# Variants of a minibinder against dinitrogenase iron-molybdenum cofactor protein

The target was the dinitrogenase iron-molybdenum cofactor protein from Bacillota.

Target sequence: MILAMPYESGEVFQHFGKSKEFQLYEIEDGKILGSRVMSAGENGHSALADMLGKLGVTVLVCGGIGDGAKQALAQWGIRVLAGVQGPVEQVMEEYLAGRLSASAGATCDHHHEEGHSCHGGDSCCH

Starting binder sequence: SASLRGLGGNYLLPVMPFKDYETGRIYYLAVYTPRDKNGRFIPRREVERLNLREALRALDEAIREAKKDPRRRDDLRELRRQRREVLASQ

None of these binders was made or assayed; all structures and effects on binding are computed predictions.

## Proline in place of Val31

The first design put proline in place of Val31, a residue in the binder's second strand that rested against target Leu55. It came out far behind the starting sequence in the prediction, so the start remained the working design. No reliable binding pose emerged. Proline lacks a backbone amide hydrogen and probably disrupted the strand.

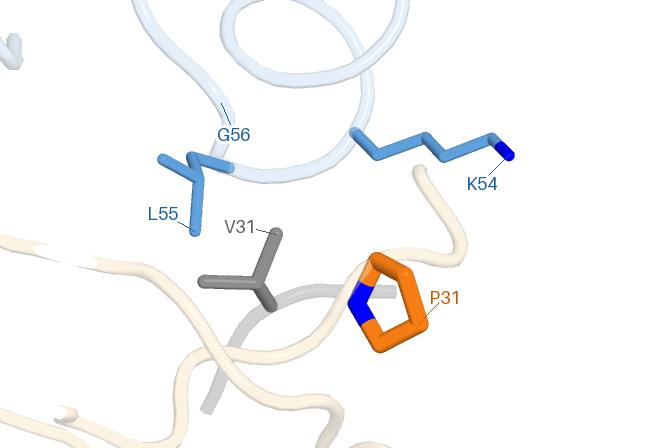
Proline (orange) in place of Val31 (gray), overlaid on the earlier pose, with target Lys54, Leu55 and Gly56 in blue. These views use one predicted model apiece and draw its polar contacts as dashes; the text goes by what most predictions agree on, which may be fewer bonds.

## Isoleucine in place of Met16

Isoleucine replaced Met16, which reached from the binder's first strand to target Arg36 and Leu55. The result was a large predicted loss, and the binder could not be placed with confidence. Both residues are hydrophobic, so shape may have mattered: isoleucine branches near the backbone and lacks methionine's flexible reach.

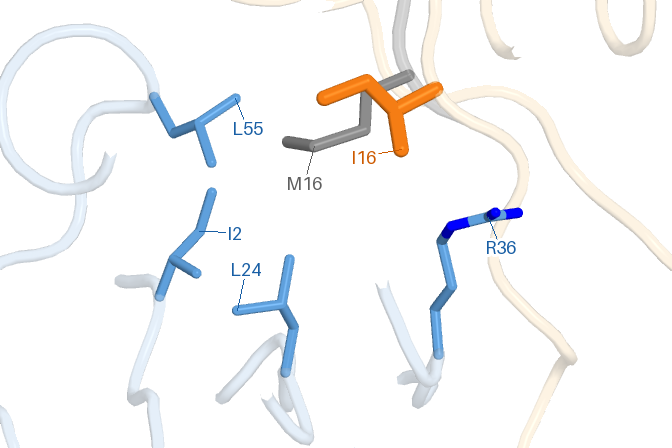
Isoleucine in place of Met16, with target Ile2, Leu24, Arg36 and Leu55.

## Glutamine in place of Leu12

Binder Leu12, in the first strand, lay against target Lys54 and was exchanged for glutamine. The prediction was essentially unchanged, and leucine stayed. Glutamine only grazed Lys54, suggesting that close packing here contributed little.

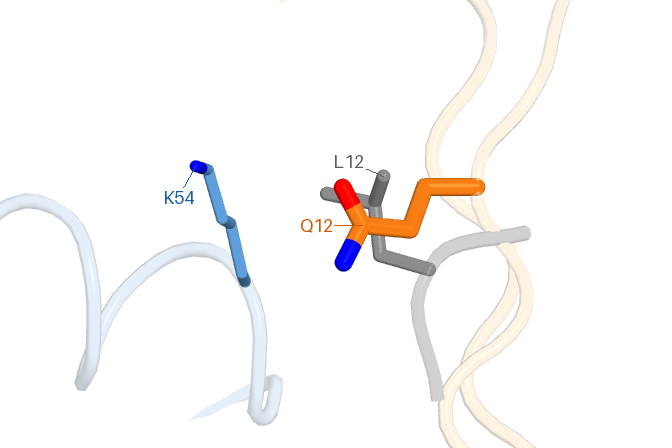
Glutamine in place of Leu12, with target Lys54.

## Phenylalanine in place of Leu29

Phenylalanine took the place of Leu29, a second-strand residue touching target Ile2 and Glu26. This design came out behind in the prediction. The ring kept both partners, but other contacts shifted: binder Phe18 traded target Tyr25 for Ile2, and target Gly56 met binder Val31 instead of Arg45. The larger side chain may have nudged its neighbors into a poorer fit.

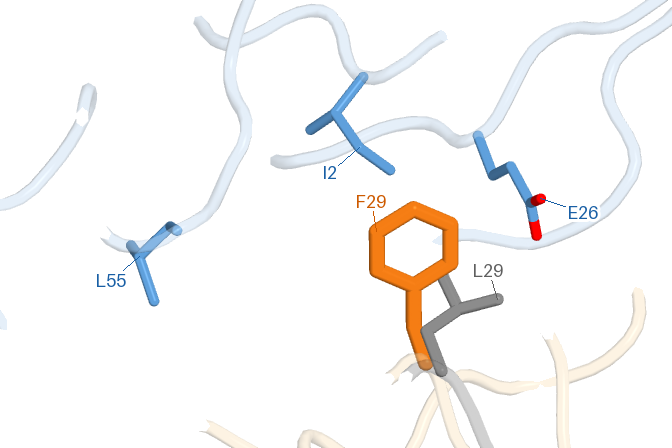
Phenylalanine in place of Leu29, with target Ile2, Glu26 and Leu55.

## Glutamine in place of Tyr27

Glutamine replaced Tyr27 in the second strand. The tyrosine had lain against target Glu26 and Gly34, forming hydrogen bonds to the glutamate and to the glycine backbone. A large predicted loss followed, with no dependable pose. Glutamine can also form hydrogen bonds, but it probably could not reproduce the reach and flat surface of tyrosine.

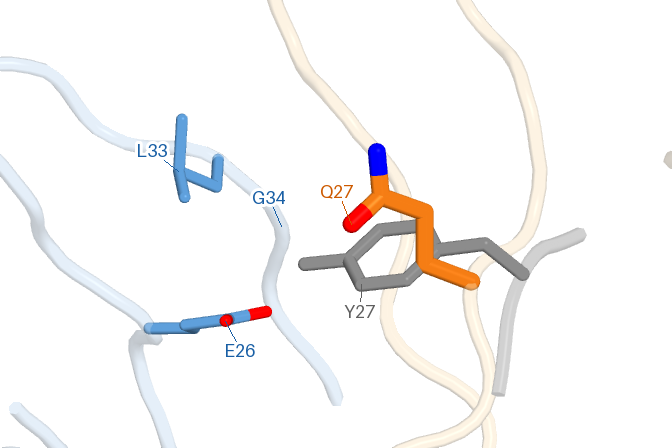
Glutamine in place of Tyr27, with target Glu26, Leu33 and Gly34.

## Phenylalanine in place of Lys19

This design carried phenylalanine in place of Lys19, whose backbone hydrogen-bonded the first strand to the backbone of target Ser35. It fell far behind in the prediction, and its position on the target was uncertain. The contacts did not explain this, since phenylalanine can make the same backbone bond.

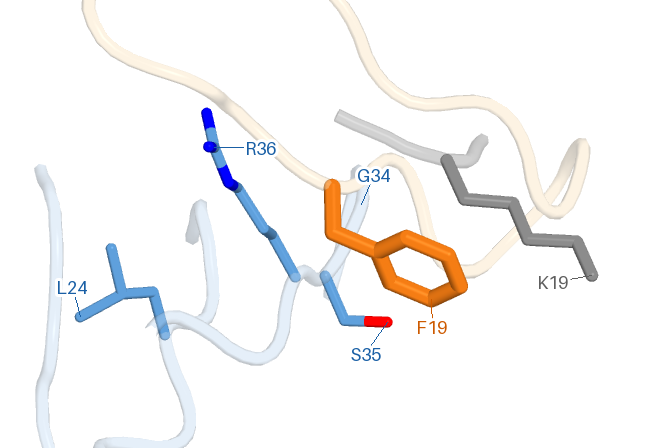
Phenylalanine in place of Lys19, overlaid on the earlier pose, with target Leu24, Gly34, Ser35 and Arg36.

## Aspartate in place of Met16

Binder Met16, the partner of target Arg36 and Leu55, was changed to aspartate. The predicted loss was large, and no convincing complex was modelled. Although aspartate could in principle pair with Arg36, it is short and poorly suited to lying against leucine. Together with the isoleucine result, this pointed to a need for a long, flexible, nonpolar side chain.

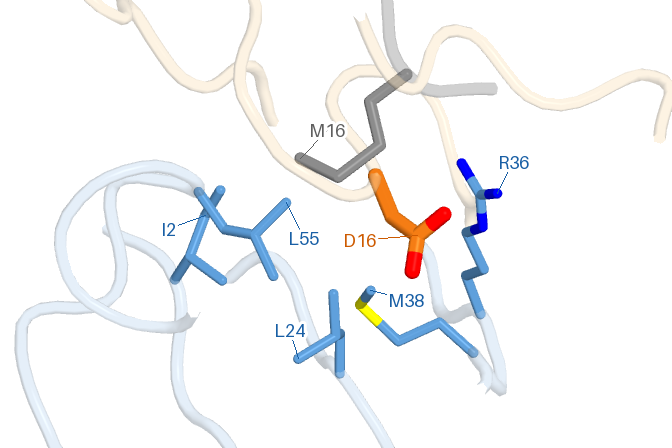
Aspartate in place of Met16, overlaid on the earlier pose, with target Ile2, Leu24, Arg36, Met38 and Leu55.

## Isoleucine in place of Asp20

Isoleucine replaced Asp20, which ended the first strand and only brushed target Leu33 and Gly34. The design came out far behind in the prediction and had no well-defined pose. Such faint contacts offered little explanation, but a bulky, branched residue may have disturbed the backbone where the strand entered a loop.

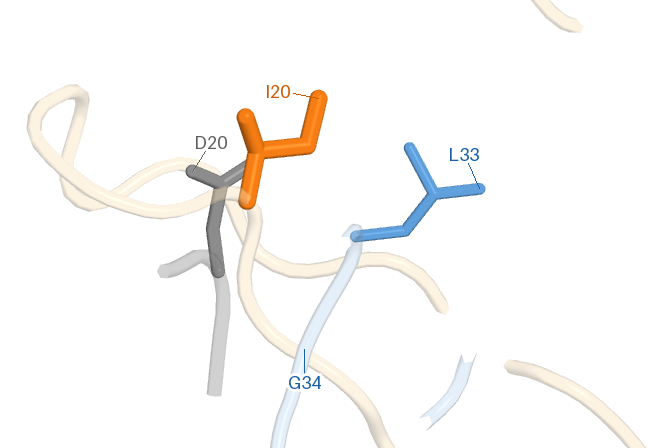
Isoleucine in place of Asp20, with target Leu33 and Gly34.

## Leucine in place of Phe41

Leucine was placed at Phe41, a binder loop residue with no consistent target contact. The edit gave a predicted gain and entered the working design. Leu41 settled against target Lys54 and Trp76, both in helices, and binder Val31 added a contact with target Gly56. The smaller side chain apparently fitted a surface that the rigid ring had not engaged.

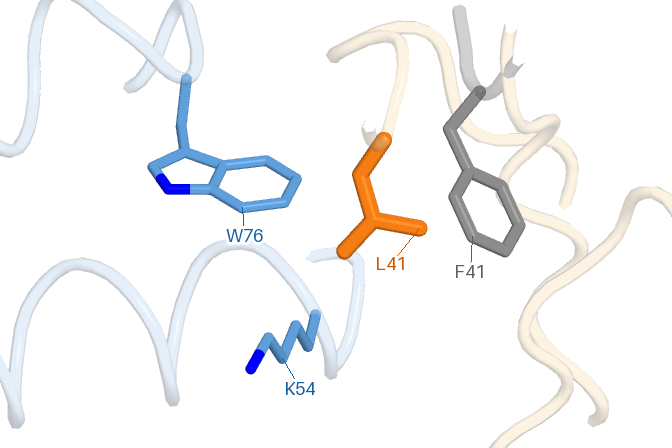
Leucine in place of Phe41, with target Lys54 and Trp76.

## Threonine in place of Pro43

In the working design, now carrying Leu41, loop residue Pro43 leaned on target Trp76. Threonine in its place came out behind in the prediction. Thr43 made no lasting contact, Leu41 lost target Lys54 and Trp76, and binder Arg45 lost its hydrogen bond to the backbone of target Gly53. Proline's rigidity likely held the loop in a shape that presented these residues together.

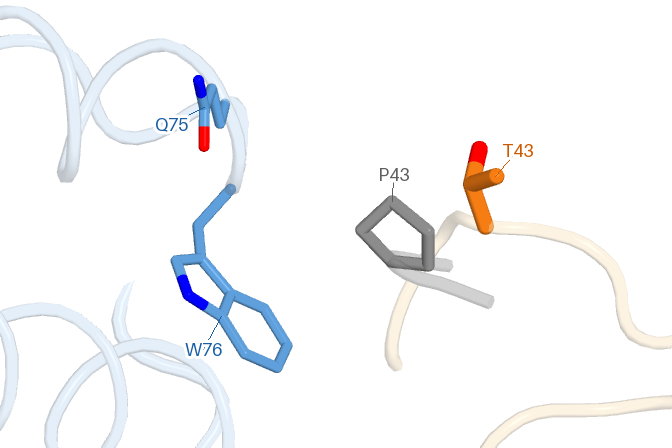
Threonine in place of Pro43, with target Gln75 and Trp76.

## Tryptophan in place of Val47

Tryptophan replaced Val47, which touched target Ile2 from the binder's third strand. The outcome was a predicted loss. Despite its larger surface, Trp47 found no stable contact with the target, perhaps because the broad indole could not fit where valine had sat.

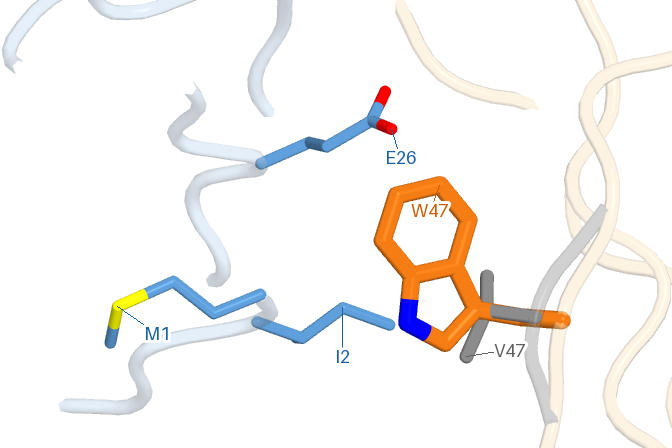
Tryptophan in place of Val47, with target Met1, Ile2 and Glu26.

## Phenylalanine in place of Tyr27

Phenylalanine in place of Tyr27 kept the ring that lay over target Gly34 and removed the hydroxyl that bonded to target Glu26 and the Gly34 backbone. The prediction put this design far behind, without a trustworthy pose. As neither glutamine nor a bare ring sufficed, the position appeared to need a hydroxyl held in place by an aromatic ring.

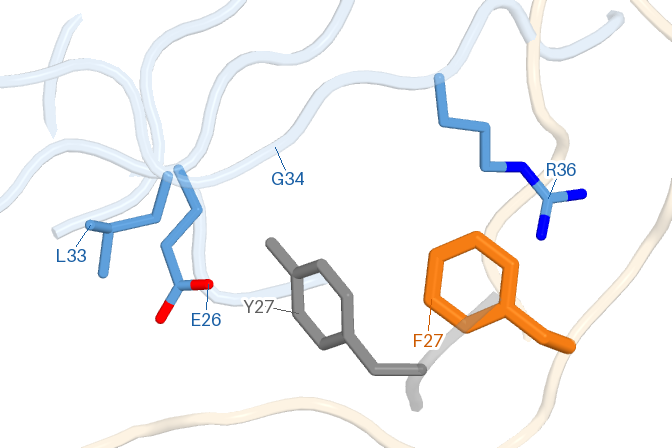
Phenylalanine in place of Tyr27, overlaid on the earlier pose, with target Glu26, Leu33, Gly34 and Arg36.

## Alanine in place of Val47

Binder Val47, next to target Ile2, was shortened to alanine. This brought a large predicted loss and left the binding arrangement unresolved. Alanine offers less nonpolar surface and favors strands less than valine or tryptophan does, so it may have weakened the binder's own sheet as well as the contact.

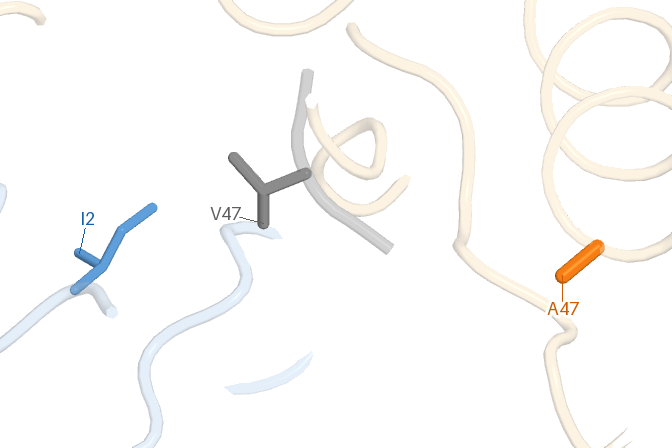
Alanine in place of Val47, overlaid on the earlier pose, with target Ile2.

## Tyrosine in place of Val47

Tyrosine was then substituted for the same valine beside target Ile2. The design drew level in the prediction, and valine was retained. Tyr47 contacted target Met1, Ile2 and Glu26, with hydrogen bonds to Glu26 and the Met1 backbone, while binder Val31 lost target Gly56. The added contacts brought no net benefit, and tolerance of this ring suggested that tryptophan's difficulty lay in its particular size or shape.

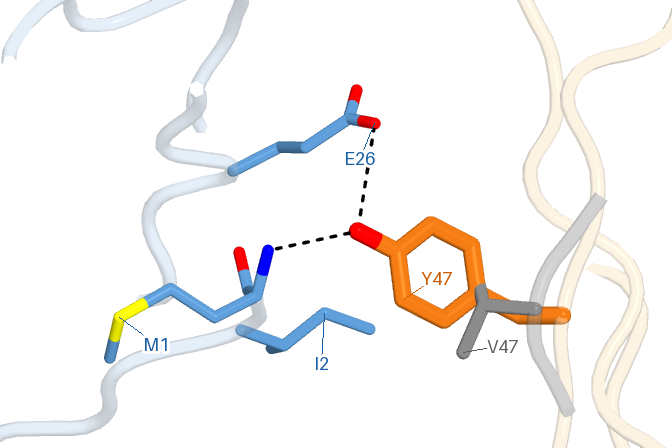
Tyrosine in place of Val47, with target Met1, Ile2 and Glu26.

## Leucine in place of Lys19

Leucine replaced Lys19, the first-strand residue paired through its backbone with target Ser35. The design came out far behind in the prediction, and no pose could be assigned reliably. Both hydrophobic replacements had now fared poorly, hinting that lysine's charge or flexibility mattered in a way that its target contact did not reveal.

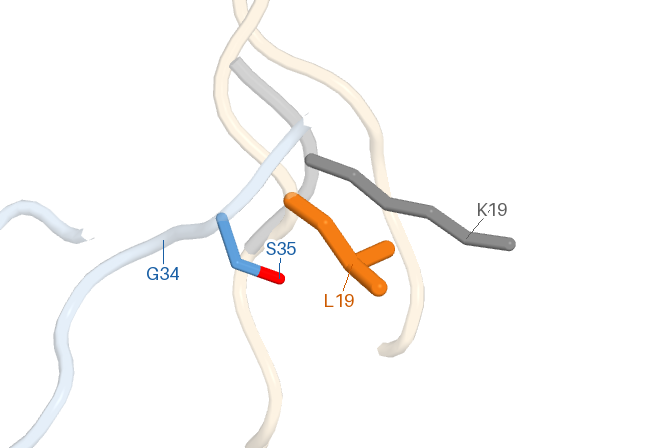
Leucine in place of Lys19, with target Gly34 and Ser35.

## Serine in place of Asp20

Serine took the place of Asp20, which made only glancing contact with target Leu33 and Gly34. This design came out ahead in the prediction, and Ser20 joined Leu41 in the working design. Serine's own contacts were equally faint, but binder Tyr21, Tyr27 and Thr33 gained packing against target Gly34, Glu26 and Trp76, respectively. A small, uncharged polar residue may have let the strand end settle better than aspartate or isoleucine did.

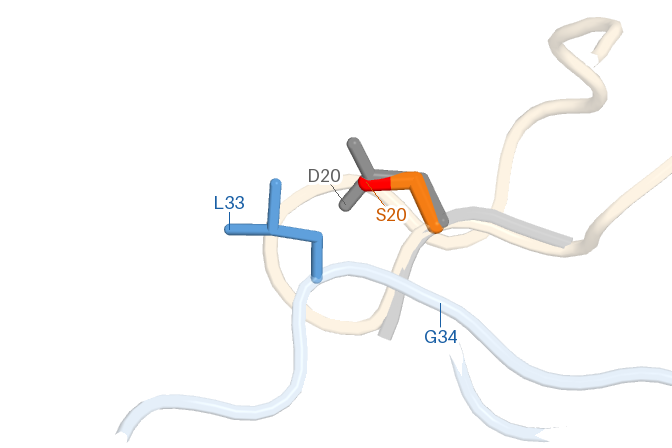
Serine in place of Asp20, with target Leu33 and Gly34.

## Glutamine in place of Phe18

Glutamine replaced Phe18, a first-strand residue that spanned the target's sheet from Leu24, Tyr25 and Glu26 to Gly34, Ser35 and Arg36. A large predicted loss resulted. Gln18 retained only Ser35, and binder Pro14 lost contact with target Leu55. The broad nonpolar ring probably served as an anchor that a narrow polar side chain could not replace.

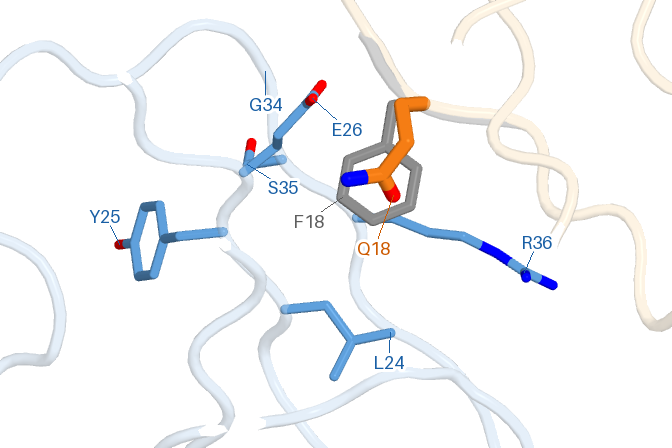
Glutamine in place of Phe18, with target Leu24, Tyr25, Glu26, Gly34, Ser35 and Arg36.

## Tryptophan in place of Pro14

This design had tryptophan in place of Pro14, which met target Leu55 from the first strand. It showed a predicted gain and became the working design. Trp14 still touched Leu55, and binder Tyr27 lost its packing against target Glu26, so the contacts alone did not account for the gain. Tryptophan may have covered the leucine better, or removing proline may have made the strand more regular.

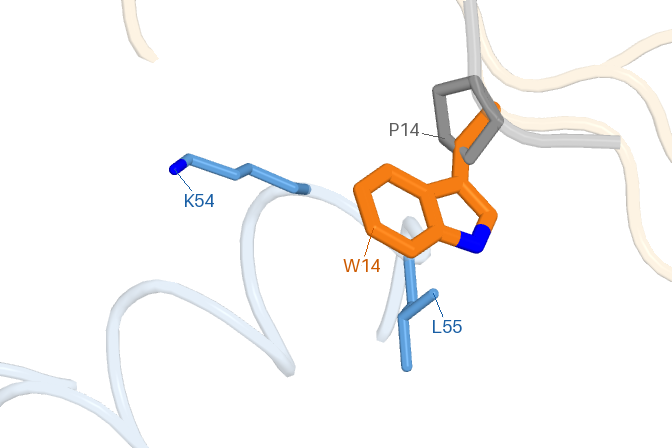
Tryptophan in place of Pro14, with target Lys54 and Leu55.

## Glutamate in place of Tyr21

Glutamate replaced Tyr21, a loop residue that rested on target Ile32 and Gly34 and shared a backbone hydrogen bond with target Leu33. The prediction hardly moved, and tyrosine stayed. Glu21 lost Gly34 but kept the Ile32 contact and the backbone bond, suggesting that the ring was dispensable.

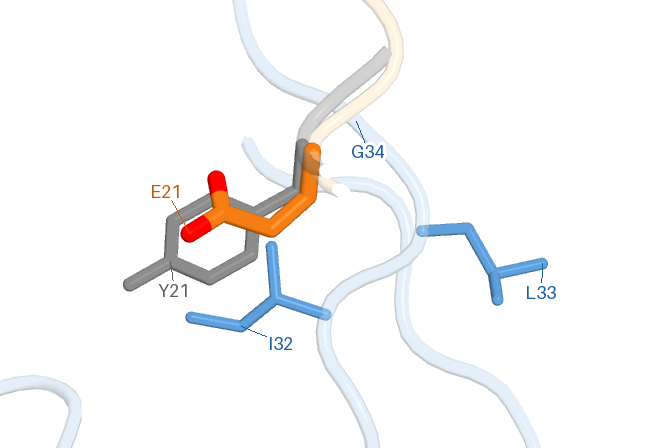
Glutamate in place of Tyr21, with target Ile32, Leu33 and Gly34.

## The resulting design

The best design combined leucine in place of Phe41, serine in place of Asp20 and tryptophan in place of Pro14. It came out far ahead of the start in the prediction, with a confidently modelled interface.

Final binder sequence: SASLRGLGGNYLLWVMPFKSYETGRIYYLAVYTPRDKNGRLIPRREVERLNLREALRALDEAIREAKKDPRRRDDLRELRRQRREVLASQ

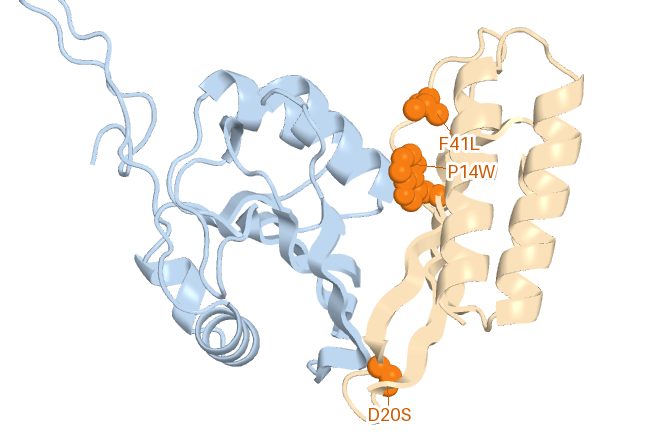
The whole final complex, with the target in pale blue, the binder in pale orange and the side chains that differ from the start as orange spheres.

## What the predictions favored

The predictions favored a binder that ran along a target strand, with backbone hydrogen bonds from binder Lys19 and Tyr21 to target Ser35 and Leu33. Around this pairing, they preferred an aromatic ring at binder position 18 to cover the target's sheet, tyrosine at 27 to bond with target Glu26 and Gly34, and flexible methionine at 16 against target Leu55. Binder Trp14 and Val31 also met that leucine, while Leu29 suited target Ile2 better than phenylalanine did.

At the target's helices, the preferred binder loop set nonpolar Leu41 and rigid Pro43 against target Trp76. In the final model, binder Arg45 hydrogen-bonded to the nearby target backbone, binder Arg49 formed salt bridges with target Glu26 and Glu28, and binder Glu85 paired with target Arg36, although no edit tested those binder residues.

The predictions disfavored proline at binder position 31, isoleucine or aspartate at 16, glutamine at 18, loss of the ring or hydroxyl at 27, and alanine or tryptophan at 47, where valine and tyrosine served about equally. Positions 12 and 21 tolerated the polar replacements tried. Positions 19 and 20 were sensitive despite little side-chain contact with the target, and there the predictions favored lysine and serine, respectively, over bulky hydrophobic residues.